# A minibinder against a Micrococcaceae thioesterase

The target was a thioesterase from Micrococcaceae: MSNFDHIKTIATPIDIQLRWSDQDINGHVNNARILTLMEEARIRATKQWTDTVPGLSGPRRVVRALNSIFNHEAHYGKETTVWVWIPKIGNTSFIFGHLLAQDGQPCVYTEVTMVVVDEHTGQPKPHDEEFRRILEAHSGPAFDSRIGSPRHRIEGGMKGQHLAGNQ

The starting design was a minibinder of 69 residues: MKPSEETLKKMYSVLVEKIDEFKAAGLSDEQIRETKQRLRLELDKNPDLTSKEAIAEAYRKLAEEVKNQ

Here is the predicted structure of the unmutated complex.
């Protein structure tokens, strides 16, 4: 079973409707827009898991870190799903995994580290038992972006330099 | 074939309810993950497996199988 097939057995599928305006002048979905779609996806997944929406009800959480790997461009007009799950659970933190796929091909993998905070003090706090159970139920391995991720767009590595945006 | 959103929600809701029971029965974190994966694959094979009660019974059987390996 491929790593992607494994992720599909544990992750929550969130169907995303792209808009033509999500593309930039280069004819593919802008990388910053993809991160916004990932955020929408984890909010919708959290609502499915907990019946809560961050910022309106339920535990407060803040983003501590974000890491993305862009293996393939995303395009308007393809069926788009973001697979959402929990690759890691810490004492006051957890990581959302987001795998954006189009027409069955994984394109972008994003991990976002969240910290759960006390709404009054803003300090990190340990997970309550109900939330811990939810995180555990949705846990699974990280996506291995090296497997089955051909770089079939640009020979010579020019895309990697530009999109990696060192700094 | 992808199960419906409603069926997946039931699958995870039942697991949330049972996770501490599985730990108390001696399943490791990895055995619980394997039990979840087997249930998810069973949903692909059995489109009639859609009620919470049926899903809970399938979890019980699969957890026993995983524990006994």

The site brought together the target's N-terminal region, around T9, I10 and P13, and its helix from R133 to H138, which ran into a loop at S139. Binder helix 1 laid Y12, V16 and I19 against that helix, while binder K9, D20 and K23 formed salt bridges with target D51, R133 and E136, respectively. From binder helix 2, K36 reached the end of the target helix, and R40 and L41 rested on target T9.

All structures and outcomes here came from computation, with no affinity measured.

## Helix 2 between target T9 and S139

The first candidate carried D29T and I32F: a far better binder by prediction. Neither helix 2 position had made steady contact with the target. T29 still made none, and F32 only grazed target E136 and S139. Elsewhere, binder K2 settled against target T81 and binder P3 against target P13 and W83, while binder E5 lost its hydrogen bond, K9 its salt bridge and L15 its packing. These shifts did not readily explain so large a gain, and neither substitution could be credited alone. Both were carried forward.

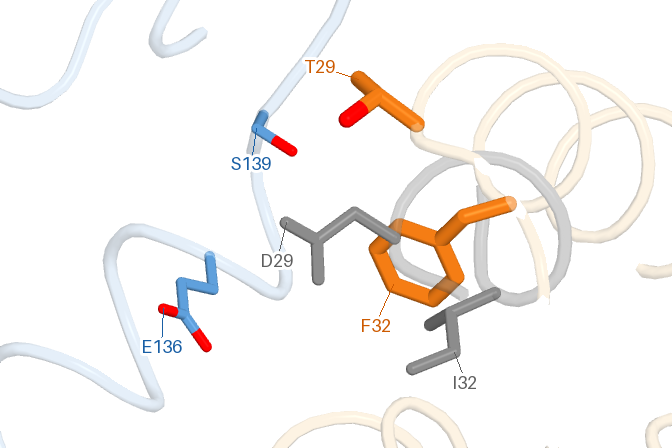
I32F and D29T with target E136 and S139; in close-ups, old side chains are gray, new ones orange and target residues blue. In every panel, a dashed line is a polar contact in that particular model; some don't hold up in repeat predictions, and the text doesn't count them.

The R40E candidate was built from the best design so far, and was predicted to be much the weaker binder. Binder R40 had lain against target T9 and hydrogen-bonded to its backbone. With glutamate, no reliable bound arrangement emerged. Arginine can donate hydrogen bonds to backbone carbonyls, whereas the shorter, negatively charged glutamate cannot, a plausible reason for the loss.

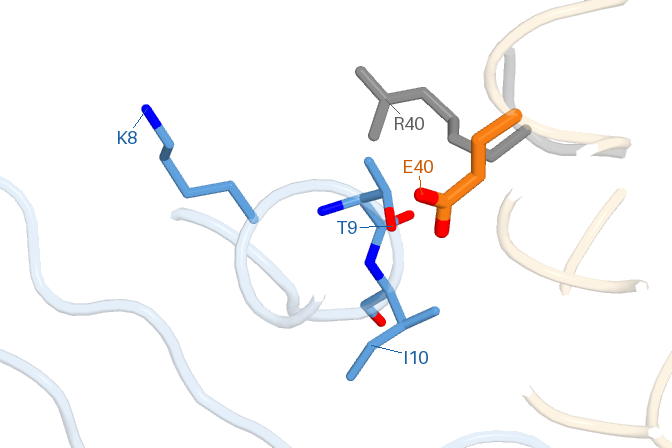
R40E laid onto the earlier design's pose, with target K8, T9 and I10.

For K36R, the predicted binding outlook was positive. Binder K36 had hydrogen-bonded to the backbone of target A137 and S139, and to the S139 side chain. Arginine kept the backbone bonds, gave up the side-chain bond and added packing against target I10. Its broad, positive guanidinium group probably suited the carbonyls exposed at the end of a helix. The binder's N-terminal packing loosened, but F32 now met target A137, and binder R33 and R40 bonded to target S139 and the K8 backbone, respectively. K36R joined the best design so far.

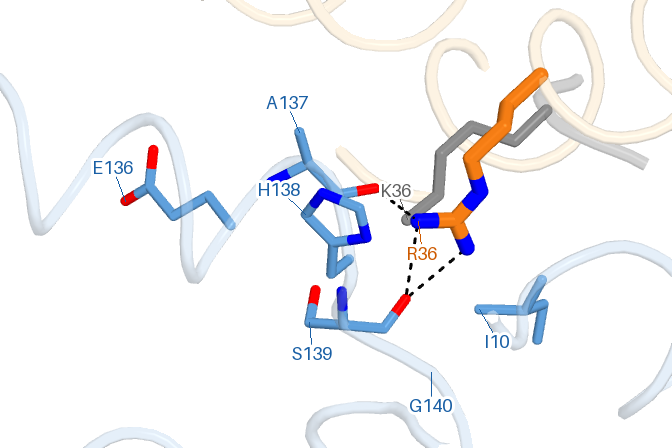
K36R with target I10, A137 and S139.

## Helix 1 along the target helix

When Y12R was applied to the binder, predicted binding went down sharply. Binder Y12 had spanned both parts of the site, bonding to the backbone of target I10 while leaning on target A137 and H138. The candidate could not be placed with confidence. Arginine can also donate hydrogen bonds, but presumably could not replace a rigid ring that both packed and positioned a hydroxyl.

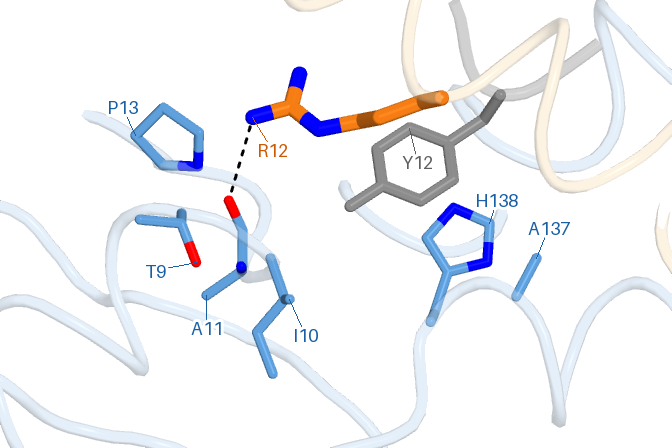
Y12R with target I10, A137 and H138.

In candidate I19F, modelled binding was greatly diminished. Phenylalanine packed against target R133 and E136, as isoleucine had. However, binder K23, a turn farther along helix 1, lost its salt bridge to target E136, and binder R33 left target G140. The ring may have been too bulky to preserve the surrounding fit.

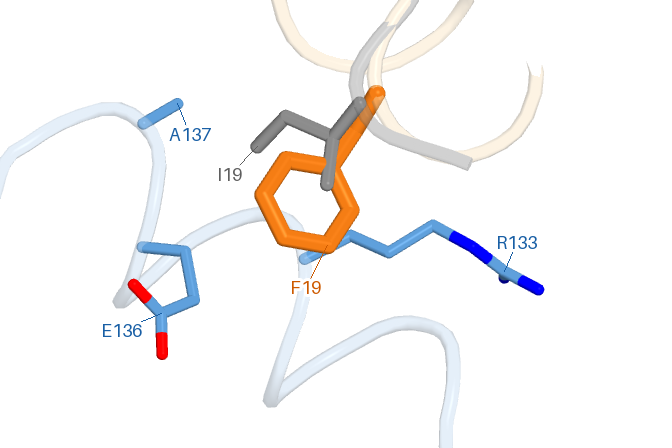
I19F with target R133, E136 and A137.

V16P: essentially no change in predicted binding. Proline retained valine's packing against target R133 and I134 and also reached A137. Binder Y12 shifted, exchanging its links to target I10 and A137 for target T12 and Q48. Although proline usually strains a helix, its compact nonpolar ring apparently served here. With no advantage to the substitution, V16 stayed.

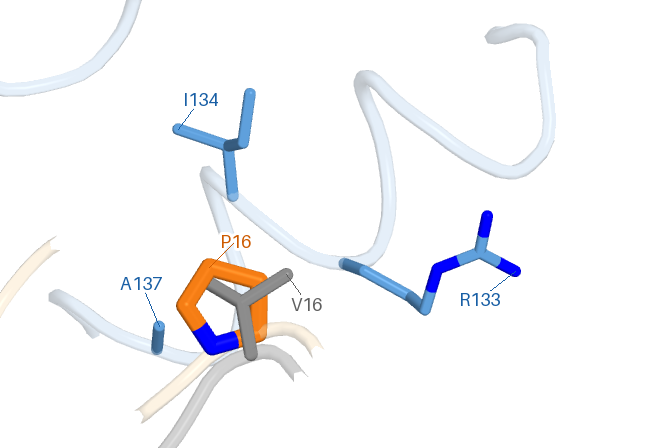
V16P with target R133, I134 and A137.

## Both helices and the target's N-terminal region

A candidate with E5D and R40Q was made from the best design so far, and was computed to bind far more weakly. In helix 1, E5 had rested on target Q48, whereas the shorter D5 found no steady partner. In helix 2, Q40 still touched target T9 but lacked arginine's bond to the target K8 backbone. Binder D20 also came near the like charges of target E129 and E136. Either substitution could have contributed.

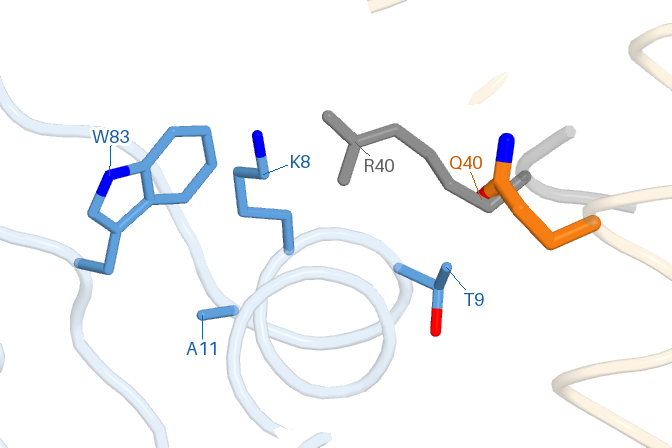
R40Q with target K8, T9, A11 and W83.

The computed outlook for R36Y was strongly negative. Tyrosine maintained the packing against target I10 and even bonded to its backbone, but gave up the backbone bonds to target A137 and S139. Binder Y12 and R33 also lost packing on target A137 and G140, respectively. A new hydrogen bond seemingly could not compensate for releasing the end of the target helix.

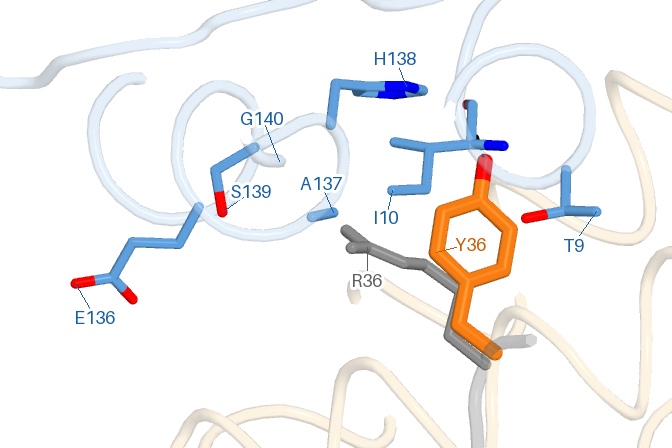
R36Y with target I10, A137 and S139.

With I19L and D44L applied together, expected binding fell steeply. Binder I19 had sat against target R133 and E136, while D44, in helix 2, had no lasting contact. No dependable complex was obtained, so contacts could not show whether leucine's different branching at 19, the removal of a charge at 44, or both were responsible.

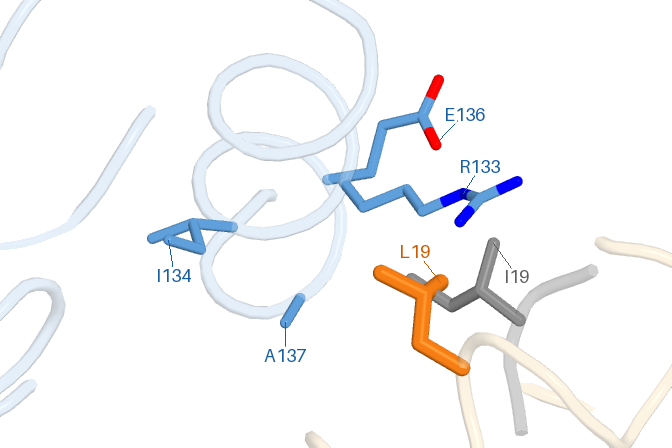
I19L with target R133, I134, E136 and A137.

In the candidate combining Q37H and R40E, predicted binding was severely reduced. Both original helix 2 residues had packed against target T9, with Q37 bonding to target H6 and R40 to the target K8 backbone. The candidate's position on the target was uncertain. Since R40E alone had done similar damage earlier, little could be inferred about the histidine.

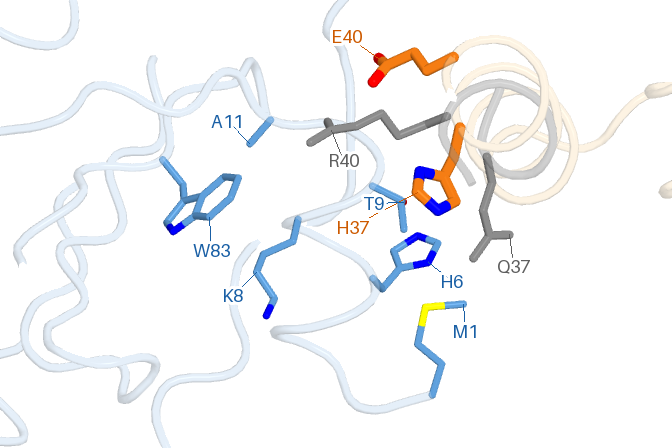
R40E and Q37H with target H6, K8 and T9.

## Helix 2 beside the target's S139 loop

R33Y: about the same binding in the model. Binder R33 had hydrogen-bonded to target S139 and touched G140; tyrosine instead lay along target S139, G140 and P141. The binder's N-terminus gained packing on target P13 and W83, while other contacts lapsed, including binder R40's bond to the target K8 backbone. Gains and losses may have balanced, and that particular bond appeared dispensable with R40 itself still present. R33 was retained.

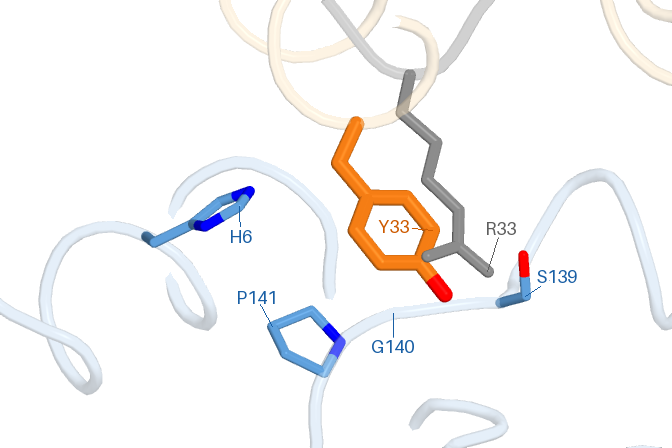
R33Y with target S139, G140 and P141.

The candidate bearing F32S and R40V, built from the best design so far, was predicted to be a far weaker binder. It removed the ring that had met target A137 and the arginine that had engaged target K8 and T9. No trustworthy binding mode remained, and this pairing could not establish what F32 contributed on its own.

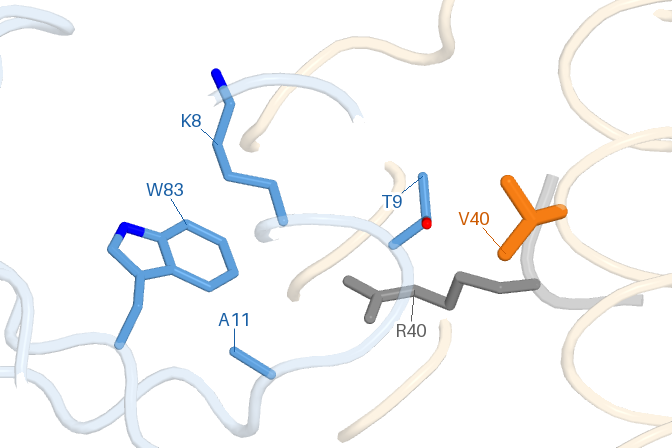
R40V with target K8, T9, A11 and W83.

For R33N with R36Q, the modelled outlook was very unfavorable. Both arginines had hydrogen-bonded to target S139. Binder N33 turned instead to target H6 and I10, while Q36 only brushed target T9, I10 and A137. The shorter, neutral amides seemed unable to hold the junction of helix and loop, although their separate effects were unresolved.

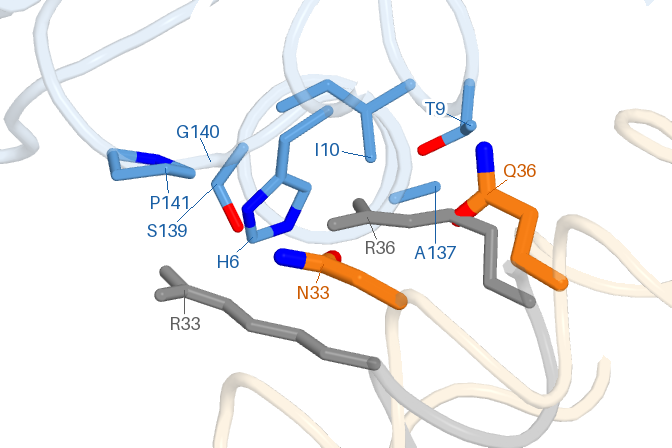
R36Q and R33N with target H6, I10, A137 and S139.

When R36L was introduced alone, computed binding dropped sharply. Leucine might have offered nonpolar surface to target I10, but its side chain could not reproduce arginine's hydrogen bonds to the target A137 and S139 backbone. The complex could not be modelled reliably. Together with lysine, tyrosine and glutamine, this result suggested that position 36 called for a long, positively charged donor.

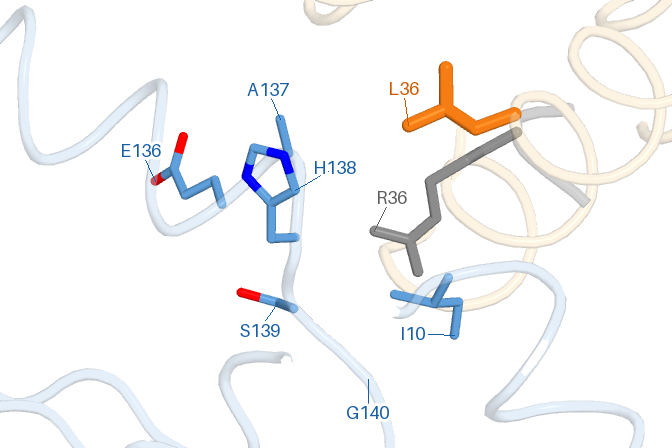
R36L with target I10, A137 and S139.

## Helix 1 and the target's acidic residues

In the candidate with K2M and K9H, expected binding was greatly diminished. Binder K2, in the N-terminal loop, had touched target P13 and paired with target D15; methionine made no steady contact. Binder K9 had formed a salt bridge with target D51, whereas histidine merely packed there and bonded to the target Q48 backbone. Binder Y12 also lost its hold on target I10 and A137. Lost charge pairing was a reasonable explanation, but could not be assigned to one substitution.

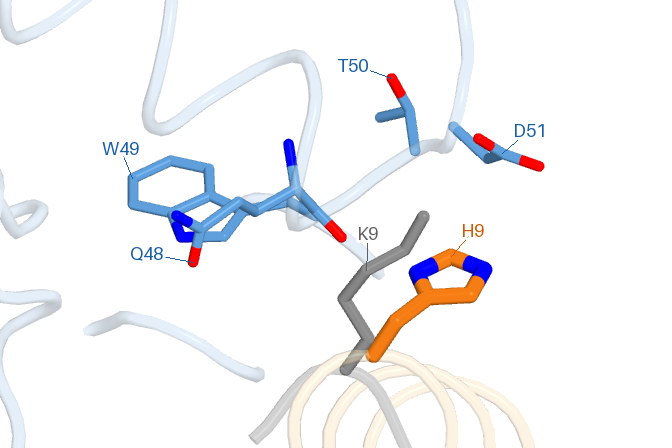
K9H with target Q48 and D51.

I19A: a far worse binder by prediction. Alanine still touched target R133 but no longer reached E136, and binder K23 lost its salt bridge to that glutamate. New contacts from binder R36 and Q37 did not make up the difference. Both a smaller and a larger residue at 19 had now disturbed the same bridge, suggesting that isoleucine's size and shape helped set the spacing between the helices.

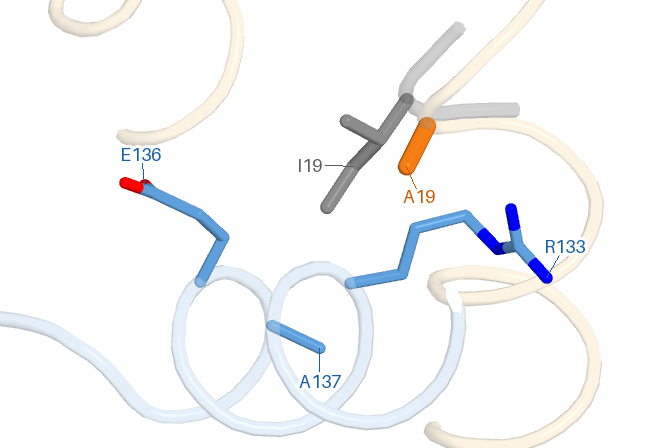
I19A with target R133, E136 and A137.

K23I and Q37H were placed together in the best design so far, giving a much weaker predicted binder. Isoleucine at 23 lost the salt bridge to target E136 and found no stable replacement. In helix 2, H37 exchanged glutamine's bond to target H6 for one to target T9, and packed against target M1 and T9. The missing bridge echoed the results at position 19, but a cost from histidine could not be excluded.

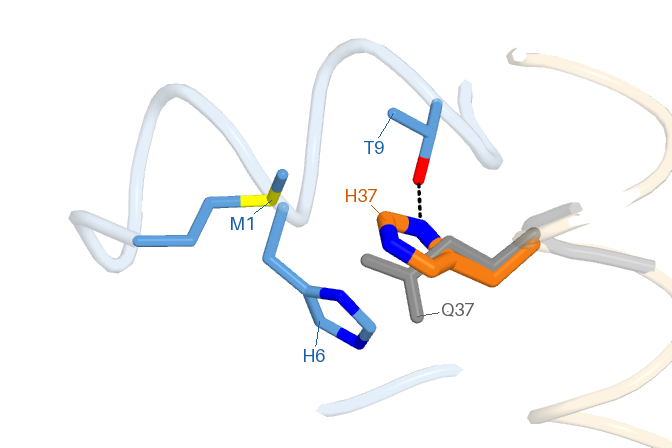
Q37H with target M1, H6 and T9.

## Binder position 40 at target K8 and T9

The predicted outlook for R40N was strongly negative. Like glutamine, asparagine preserved packing against target T9 without bonding to the target K8 backbone. Binder Y12 also moved from target I10 and A137 toward T12 and W49. A short amide probably lacked the reach or charge that helped arginine seat the binder.

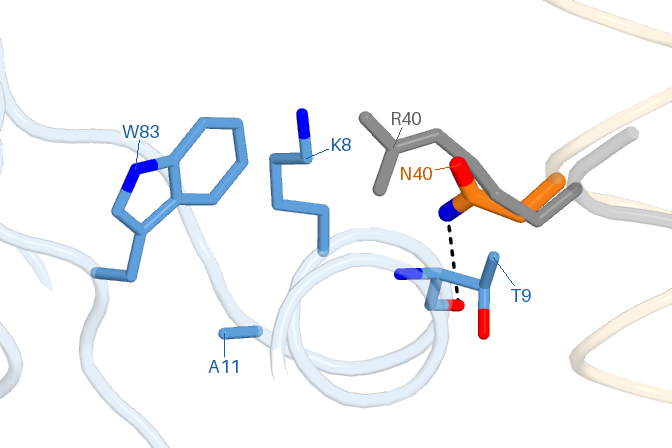
R40N with target K8, T9, A11 and W83.

When R40V was applied alone, modelled binding went down steeply, and no convincing placement on the target was found. Valine lacked the length and donor groups with which arginine had engaged target K8 and T9, and it is also less suited to helices. This substitution was thus enough for a large predicted loss without F32S.

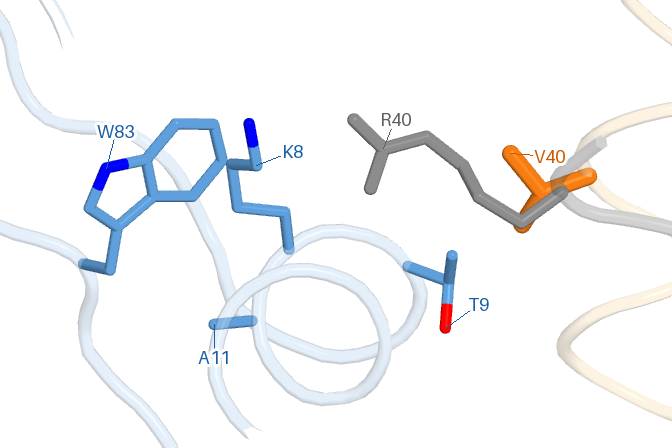
R40V with target K8, T9, A11 and W83.

## The whole interface

The best design overall carried D29T, I32F and K36R. Its interface was modelled with confidence, and it was predicted to bind far better than the starting design.

Its sequence was: MKPSEETLKKMYSVLVEKIDEFKAAGLSTEQFRETRQRLRLELDKNPDLTSKEAIAEAYRKLAEEVKNQ

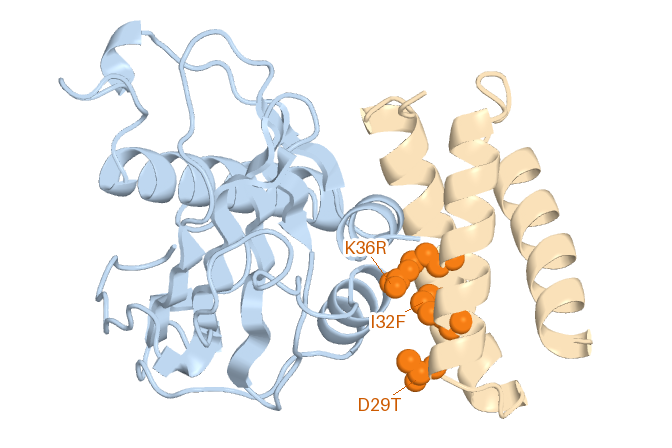
The final complex, with the target pale blue, the binder pale orange and side chains that differ from the start as orange spheres.

On binder helix 2, the predictions favored long, positive side chains that reached the target's backbone: arginine at 36, ahead of lysine, for target A137 and S139, and arginine at 40 for target K8 and T9. They favored binder T29 and F32 as a pair, and accepted arginine or tyrosine at 33.

On binder helix 1, they favored tyrosine at 12 between target I10 and A137, a compact nonpolar residue at 16, and isoleucine at 19 against target R133 and E136. Binder lysines at 2, 9 and 23, opposite target D15, D51 and E136, also appeared worth keeping, though they were altered only in paired substitutions. The changes to avoid, by these predictions, were neutral residues at 36, neutral or acidic ones at 40, arginine at 12, and a much larger or smaller side chain at 19.